Engineer: A tryptophan sits on a strand at this site on flavodoxin from Treponema, near a helix rich in phenylalanines.

The target is MEDTVIIYYSLDGNTDHVARCIAEKTGAKLVRLETKRAYPRKGFKKFFIGGRDALFGARPELKASFPDLAPFGNIVIGTPVWASRPSPAINTFLRRAKLDGKRIALFACSGGGQAKTCLDKMEALLTGNEILCRASFVNPAFKRGKTIDDAIDEIISALSD

The starting minibinder is MAEEIAEKFIEKVKENPGNPEKIYELLKEAEAIAKELGMSLEEFEDIVIELYGKKAEDLIEESAGFSD

Modelled complex:
Amino acid sequence: MEDTVIIYYSLDGNTDHVARCIAEKTGAKLVRLETKRAYPRKGFKKFFIGGRDALFGARPELKASFPDLAPFGNIVIGTPVWASRPSPAINTFLRRAKLDGKRIALFACSGGGQAKTCLDKMEALLTGNEILCRASFVNPAFKRGKTIDDAIDEIISALSD
Amino acid sequence: MAEEIAEKFIEKVKENPGNPEKIYELLKEAEAIAKELGMSLEEFEDIVIELYGKKAEDLIEESAGFSD
């Protein structure tokens, strides 16, 4: 799928795993977002600083600009769930990209909590686009198997019409 | 003292499953109390882990609705 780009953020590898699986099966372009100031990866400060920024809708500066999205009709957007919200990097992307007229697939990775609120909040920032599907994964890098593969295949199927 | 505060902190985490707003409030309170005692949040975390092991982190992660 040459007209498909995967935009994602990943701190601990779960979202990266799903994004790479989709790219492997489709040939889609991968764009991993990184924040200029890295979020803590361990300890209570991970939840304190990351949770604070997610809850309050922070828009951290990205380390590099994302590419021109005009050539891509299909956009896959992936995020970890932080405090029931998309990650702050994805919030920055959604606010800056001003996507319109795109076909969009969403996915969210969690440690066991609900992803619905996270996906709803992402979708609310994407009015003017067609939402092809929404998927959630629980620890997909650590719980690899048929259920994860089927959900990835559903995303790929939606991208193909 | 610090140990009693750590015990109360983890009890409140257990009482609030899947509640990221409350977990943020608890962490904010813990950081403030640790500061009053002359320690960092990281030093407070060390006390919690000494008393309850690494599963204390797992409890907080689960309650905060956080992902990797």

Analyst: Every structure and binding outcome here is predicted by computation, and none is measured. The binder's helices gather around the target's Phe44, Phe47 and Phe48, while its tail runs past target Trp82 toward the loop holding Asp12. Each mutant is built on and compared with the incumbent, the best design so far.

Engineer: Binder Glu31 touches target Phe48, and binder Val48 touches target Phe44. How does p.Glu31Val/p.Val48Phe bind compared with the incumbent?

Analyst: It is predicted to bind far more weakly, with no reliable placement on the target. A ring at 48 may crowd target Phe44, but either replacement could be responsible.

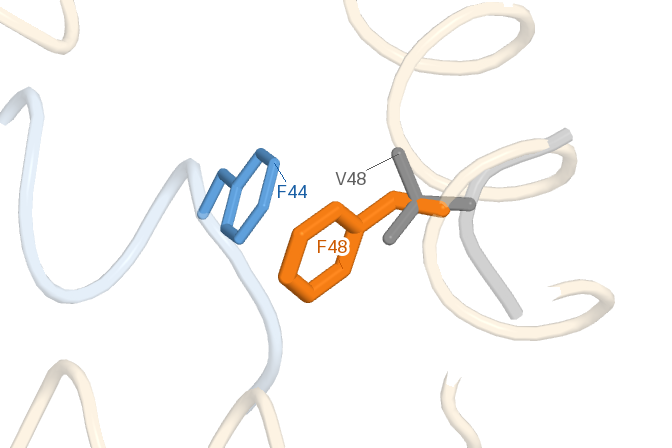
Binder p.Val48Phe beside target Phe44, with the old side chain gray, the new one orange and the target blue. In every panel, a dashed line is a polar contact in that particular model; the text follows the consensus of the predictions, so the two can differ.

Engineer: Binder Tyr24 lies against target Phe48, Arg52, Leu55 and Phe56. Characterise the outcome of p.Tyr24Phe.

Analyst: Greatly impaired binding is predicted. The ring keeps the same neighbours, while the tail shifts and binder Asp68 loses its salt bridge to target Lys46. The hydroxyl seems to matter, though the local contacts don't show why.

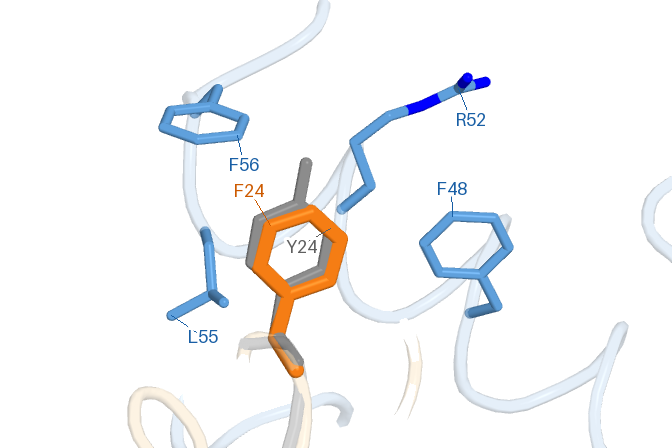
Binder p.Tyr24Phe among target Phe48, Arg52, Leu55 and Phe56.

Engineer: Binder Leu41, on the third helix, meets target Phe44. True or false: p.Leu41Ser binds less tightly than the incumbent.

Analyst: True, far less tightly in the prediction, and no convincing complex forms. Small, polar serine probably leaves the target's ring poorly covered.

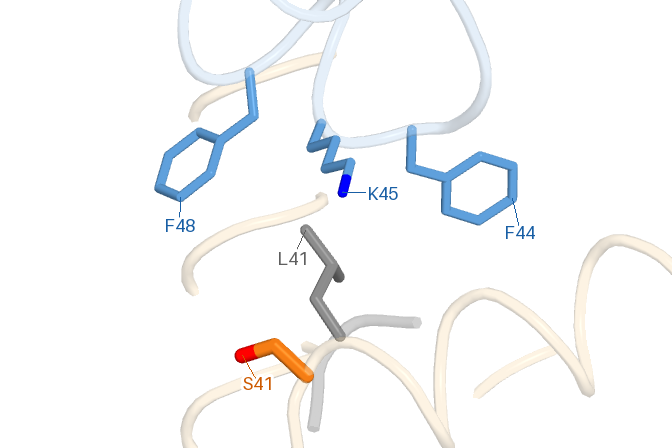
Binder p.Leu41Ser laid onto the incumbent's pose, with target Phe44, Lys45 and Phe48.

Engineer: Good or bad for binding: p.Leu41Ile, at that same contact with target Phe44?

Analyst: Bad, as modelled. Isoleucine touches target Lys45 instead of Phe44. It is just as hydrophobic, so its branching nearer the backbone may be what spoils the fit.

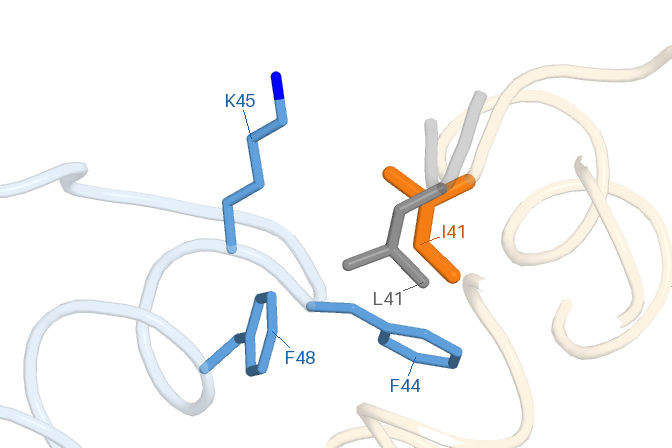
Binder p.Leu41Ile near target Phe44, Lys45 and Phe48.

Engineer: Is binding enhanced when p.Leu41Lys replaces that leucine?

Analyst: No, predicted binding is greatly diminished, and the binder's position becomes uncertain. A positive charge likely suits neither target Phe44 nor the adjacent Lys45.

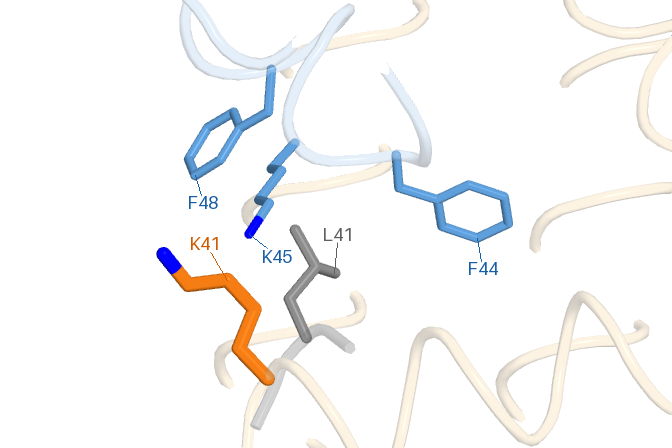
Binder p.Leu41Lys superimposed on the incumbent's pose, with target Phe44, Lys45 and Phe48.

Engineer: Binder Glu45 touches target Gly43 and Phe44, hydrogen-bonding to the latter's backbone, and binder Ile60 meets target Phe44 and Phe47. What is the net effect of p.Glu45Met/p.Ile60Leu?

Analyst: A large computed loss, with no settled arrangement. Methionine cannot reproduce glutamate's hydrogen bond, a plausible cause, although the reshaping at 60 may contribute.

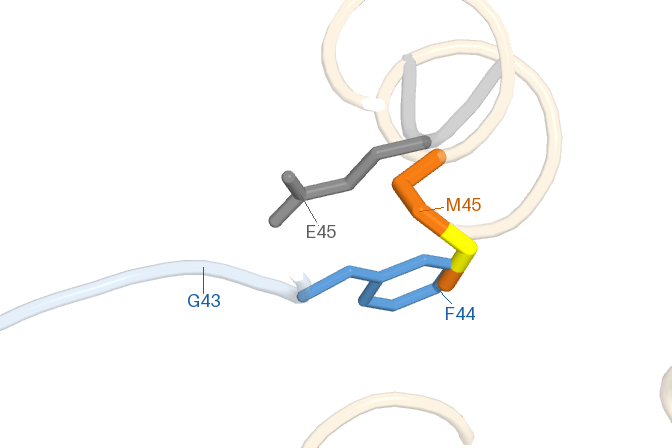
Binder p.Glu45Met laid onto the incumbent's pose, with target Gly43 and Phe44.

Engineer: Binder Pro20 contacts target Ala83, and binder Tyr24 covers the patch around target Leu55. How does p.Pro20Leu/p.Tyr24Glu compare?

Analyst: It is expected to bind much more weakly, and no dependable complex emerges. Losing proline's rigidity or putting a charge against hydrophobic residues could each do harm.

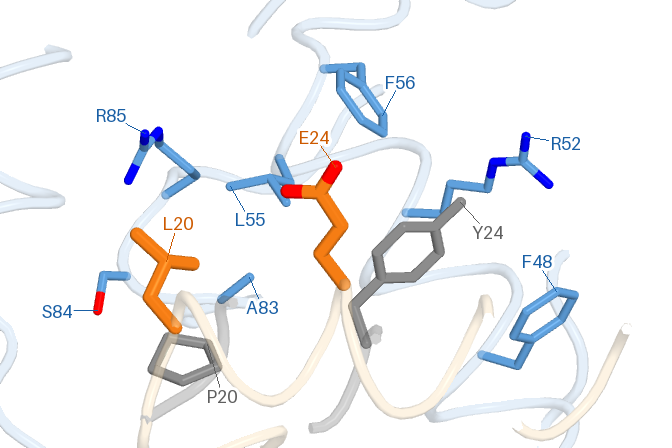
Binder p.Pro20Leu/p.Tyr24Glu with target Phe48, Arg52, Leu55, Phe56, Ala83, Ser84 and Arg85.

Engineer: Binder Phe66 nestles among target Lys46, Phe47, Gly50, Gly51 and Trp82. Characterise p.Glu45Phe/p.Phe66Met, which also replaces the glutamate bonded to target Phe44.

Analyst: Severely impaired binding is predicted, without a trustworthy placement. The mutant gives up both a hydrogen-bond acceptor and a flat ring suited to lying over glycines, and their effects cannot be separated.

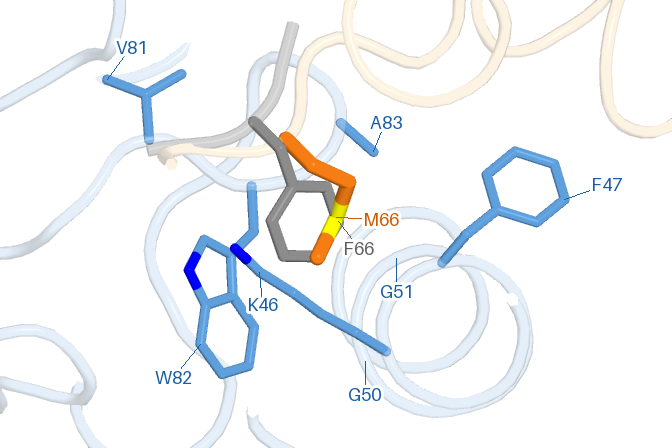
Binder p.Phe66Met among target Lys46, Phe47, Gly50, Gly51 and Trp82.

Engineer: Binder Tyr24 and Lys28, a turn apart on the second helix, both touch target Phe48. True or false: p.Tyr24Phe/p.Lys28Ile binds less tightly than the incumbent.

Analyst: True, according to the prediction. Both positions keep their partners. The loss is smaller than with p.Tyr24Phe alone, so isoleucine may partly compensate by offering target Phe48 a more hydrophobic surface.

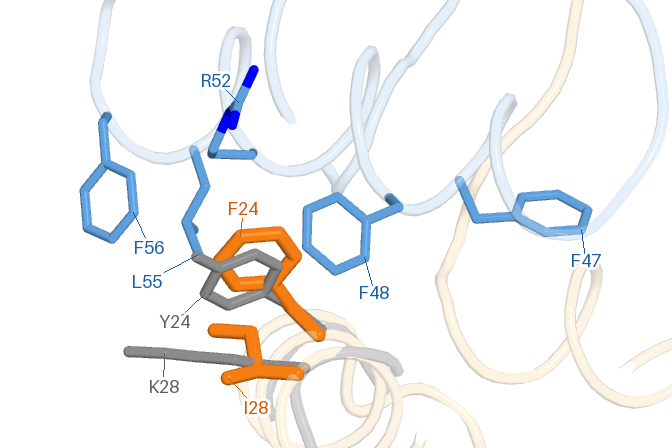
Binder p.Tyr24Phe/p.Lys28Ile with target Phe47, Phe48, Arg52, Leu55 and Phe56.

Engineer: The binder's own Phe44, on the third helix, touches the target's Phe44. Good or bad for binding: p.Phe44Tyr?

Analyst: Bad, in the computed comparison. Tyrosine only grazes the target's ring, and the tail's contacts shift. Accommodating a polar hydroxyl in these hydrophobic surroundings may draw the side chain away.

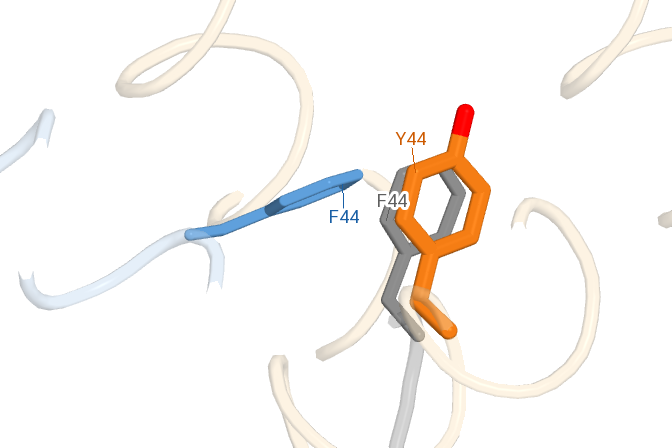
Binder p.Phe44Tyr beside target Phe44.

Engineer: Binder Glu50, on the third helix, has no lasting contact with the target, whereas binder Tyr24 covers the patch around target Leu55. Is binding enhanced by p.Tyr24Phe/p.Glu50Lys?

Analyst: No, it is predicted to be diminished. The ring keeps its neighbours, the new lysine finds no steady partner, and binder Lys28 leaves target Phe48. The contacts don't explain why the loss is milder than with p.Tyr24Phe alone. The starting design remains the incumbent.

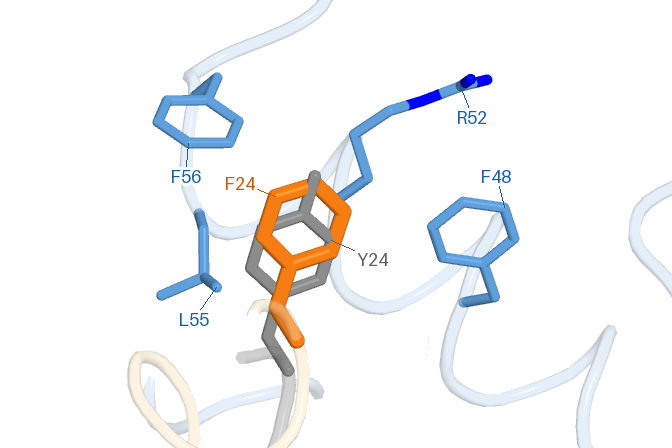
Binder p.Tyr24Phe against target Phe48, Arg52, Leu55 and Phe56.

Engineer: Binder Gly65, where the tail begins, shares a backbone hydrogen bond with target Ala83. What is the net effect of p.Gly65Asn?

Analyst: A net gain in predicted binding, and this mutant becomes the incumbent. Asparagine keeps that bond and adds others to target Ser84 and the backbone of target Gln114. Its amide, which can both donate and accept hydrogen bonds, probably fastens the tail between two target loops. Nearby, binder Glu61 forms a salt bridge with target Lys46, and binder Ser67 exchanges some contacts for bonds to target Trp82 and Gly111.

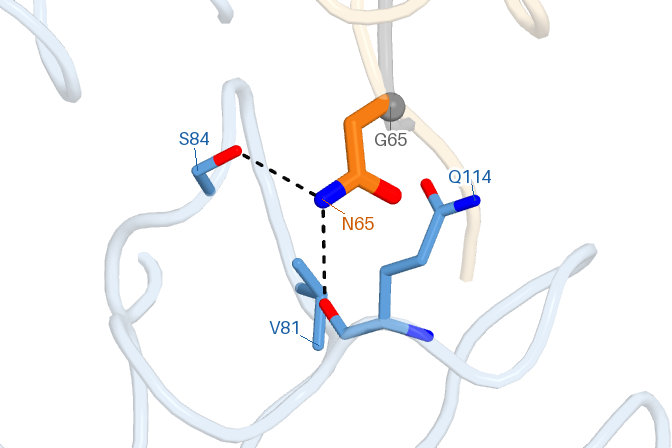
Binder p.Gly65Asn with target Val81, Ser84 and Gln114.

Engineer: In this incumbent, binder Pro20 touches target Phe47, Leu55 and Ala83. How does p.Pro20Leu bind by comparison?

Analyst: Far more weakly, as modelled, with no well-defined complex. Here the replacement is harmful even with binder Tyr24 intact. Compact, rigid proline probably sets the start of the second helix and fits a space that leucine would crowd.

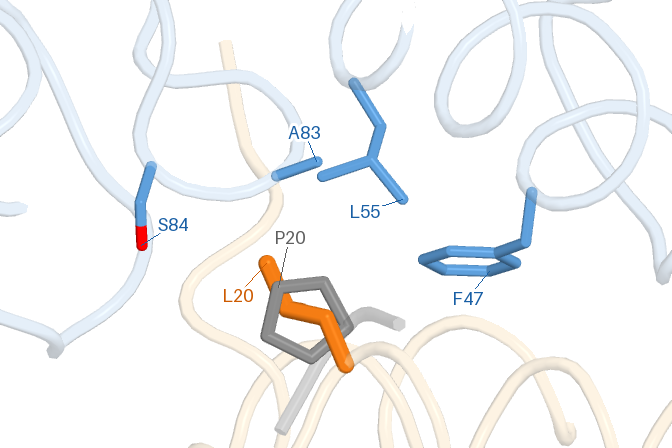
Binder p.Pro20Leu near target Phe47, Leu55, Ala83 and Ser84.

Engineer: Binder Asp68, the last residue, now hydrogen-bonds along the target loop from Ser10 to Asn14 and touches target Pro80. Characterise the outcome of p.Asp68Gly.

Analyst: Improved binding is predicted, so it joins p.Gly65Asn in the incumbent. Glycine makes only backbone bonds, to target Leu11 and Asp12. The gain may come from removing a negative side chain near target Asp12, or from glycine's freedom to bend into the loop. A residue with many contacts is not necessarily the best fit.

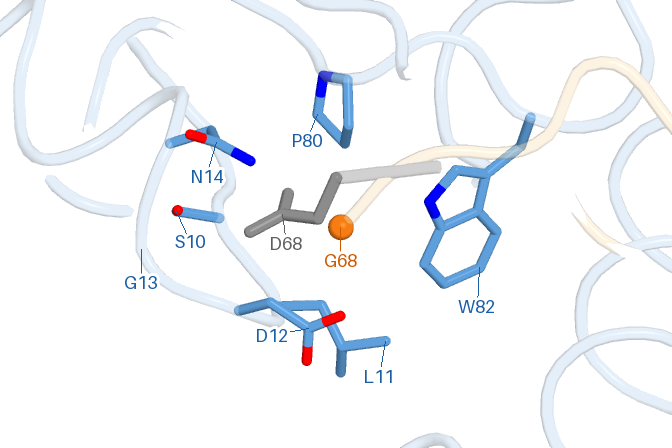
Binder p.Asp68Gly with target Ser10, Leu11, Asp12, Gly13 and Asn14.

Engineer: Binder Glu45 still bonds to the backbone of target Phe44, and binder Phe66 lies between the target's helix and Trp82. True or false: p.Glu45Phe/p.Phe66Tyr binds less tightly.

Analyst: True, and the predicted loss is large. Phenylalanine at 45 touches target Phe44 without the hydrogen bond, while binder Phe9 and Leu27 lose contact with that ring. Tyrosine adds a bond to the backbone of target Lys46. Disturbed packing around target Phe44 is a plausible cause, but both replacements may contribute.

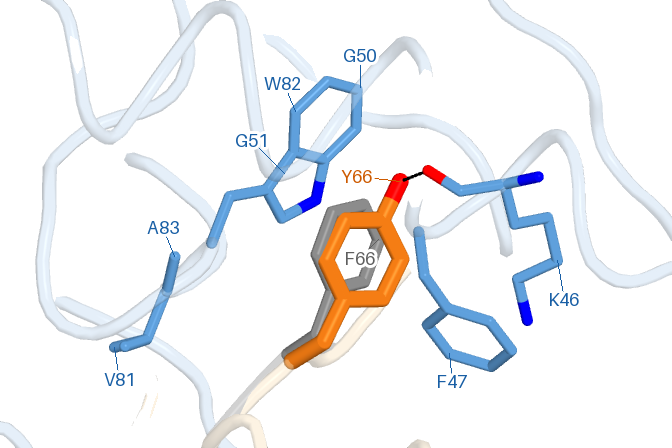
Binder p.Phe66Tyr among target Lys46, Phe47, Gly50, Gly51 and Trp82.

Engineer: Good or bad for binding: p.Glu45Ser, replacing only that glutamate beside target Gly43 and Phe44?

Analyst: Bad, by prediction. Serine still touches target Phe44 but loses the backbone bond and the contact with Gly43, while binder Glu42 picks up target Lys45. Backbone amides at the start of a helix lack partners within it. Glutamate probably caps the target's helix there, and serine seems too short to do so.

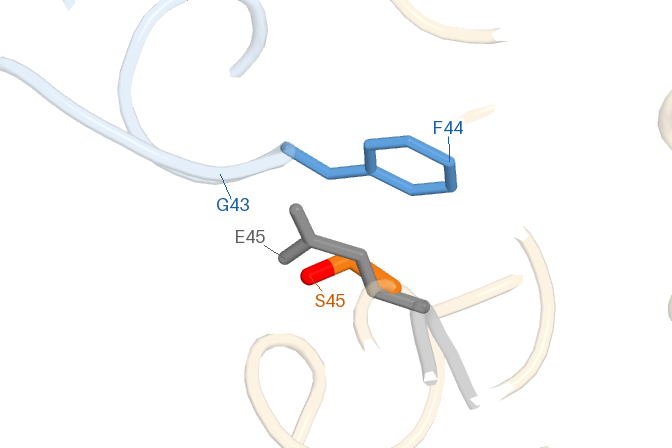
Binder p.Glu45Ser beside target Gly43 and Phe44.

Engineer: Is binding enhanced by p.Tyr24Phe/p.Glu45Ser, which changes both the ring against target Leu55 and the glutamate at target Phe44?

Analyst: No, computed binding is greatly diminished. The ring retains its partners, and serine again lacks the backbone bond. The loss exceeds that from p.Glu45Ser alone, which supports a role for the tyrosine's hydroxyl, though the contacts leave it unexplained.

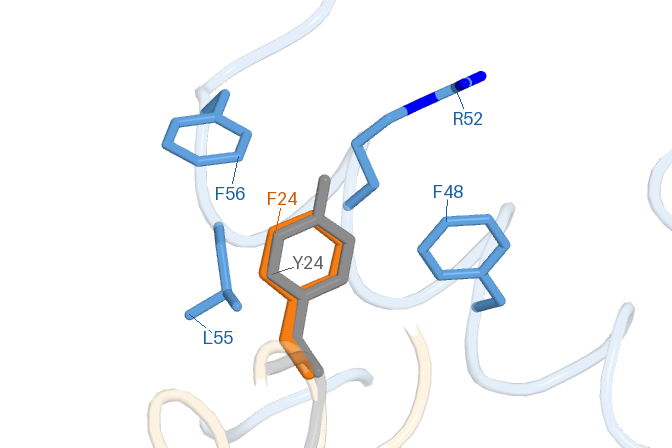
Binder p.Tyr24Phe with target Phe48, Arg52, Leu55 and Phe56.

Engineer: Binder Ala64, ending the fourth helix, just brushes target Ala83 and Ser84. Binder Ser67 bonds through its backbone to target Val81 and Trp82 and touches Ser110. What is the net effect of p.Ala64Met/p.Ser67Asn?

Analyst: A predicted net gain, and both replacements enter the incumbent. Methionine reaches target Phe47 and Gly51. Asparagine keeps the backbone bonds, adds hydrogen bonds to target Asn14 and Asn139, and rests against Cys109, Ser110 and Gly111. Each longer side chain seems to fill space that matches its chemistry, one hydrophobic and one polar, but neither can be credited separately.

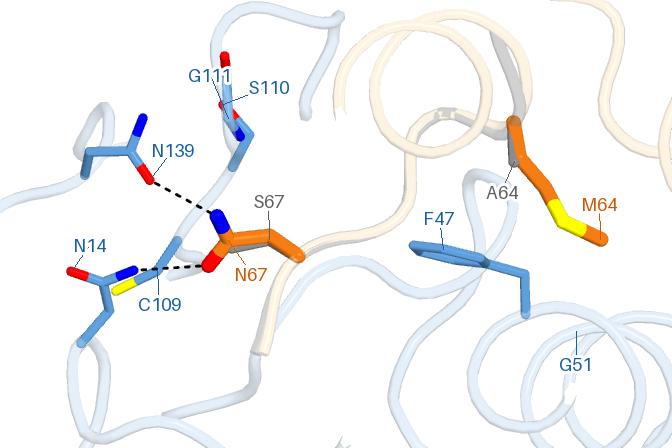
Binder p.Ala64Met/p.Ser67Asn with target Asn14, Phe47, Gly51, Cys109, Ser110, Gly111 and Asn139.

Engineer: Binder Phe66 still sits among target Lys46, Phe47, Gly50, Gly51 and Trp82. How does p.Phe66Tyr alone compare with the incumbent?

Analyst: It is expected to bind more weakly. Tyrosine keeps those neighbours and bonds to the backbone of target Lys46. That bond may not repay the cost of stripping water from the hydroxyl and fitting it into a snug pocket.

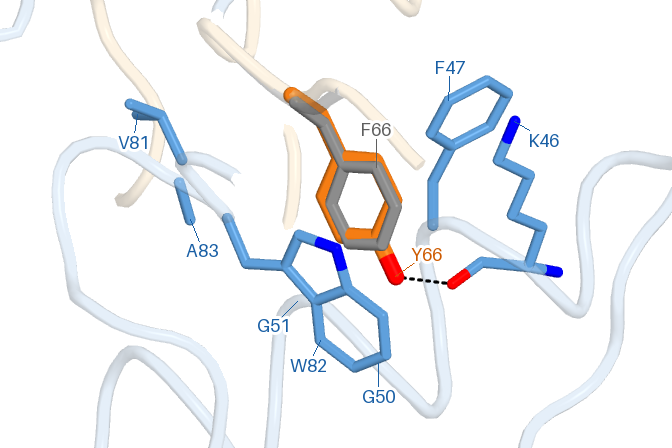
Binder p.Phe66Tyr with target Lys46, Phe47, Gly50, Gly51 and Trp82.

Engineer: Which design is best overall?

Analyst: The one carrying p.Ala64Met/p.Gly65Asn/p.Ser67Asn/p.Asp68Gly. It is predicted to bind far better than the starting design, with a confidently modelled interface.

Its sequence is MAEEIAEKFIEKVKENPGNPEKIYELLKEAEAIAKELGMSLEEFEDIVIELYGKKAEDLIEESMNFNG

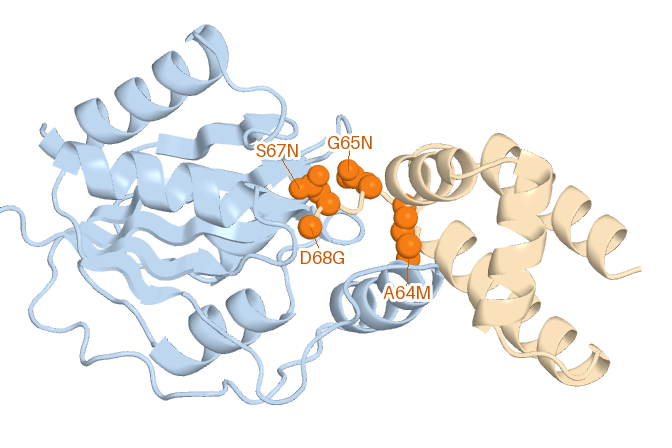
The whole final complex, with the target pale blue, the binder pale orange and the side chains that differ from the start as orange spheres.

Engineer: What does this target want from a binder?

Analyst: The predictions favor a closely fitted hydrophobic surface around target Phe44, Phe47 and Phe48. On the binder's helices, that includes leucine at 41 and phenylalanine at 44, supported by proline at 20, tyrosine at 24 and a glutamate at 45 that reaches the target's backbone. In the tail they favor asparagine at 65 for hydrogen bonds to the target's loops, phenylalanine at 66 beside target Trp82, and glycine at 68. Methionine at 64 and asparagine at 67 are favored as a pair.

They disfavor polar or differently branched side chains at binder position 41, leucine at 20, losing the hydrogen bond at 45, and an aspartate at 68 beside target Asp12. Hydroxyls need judging site by site: the predictions favor keeping the one on binder Tyr24 and adding none to binder Phe44 or Phe66.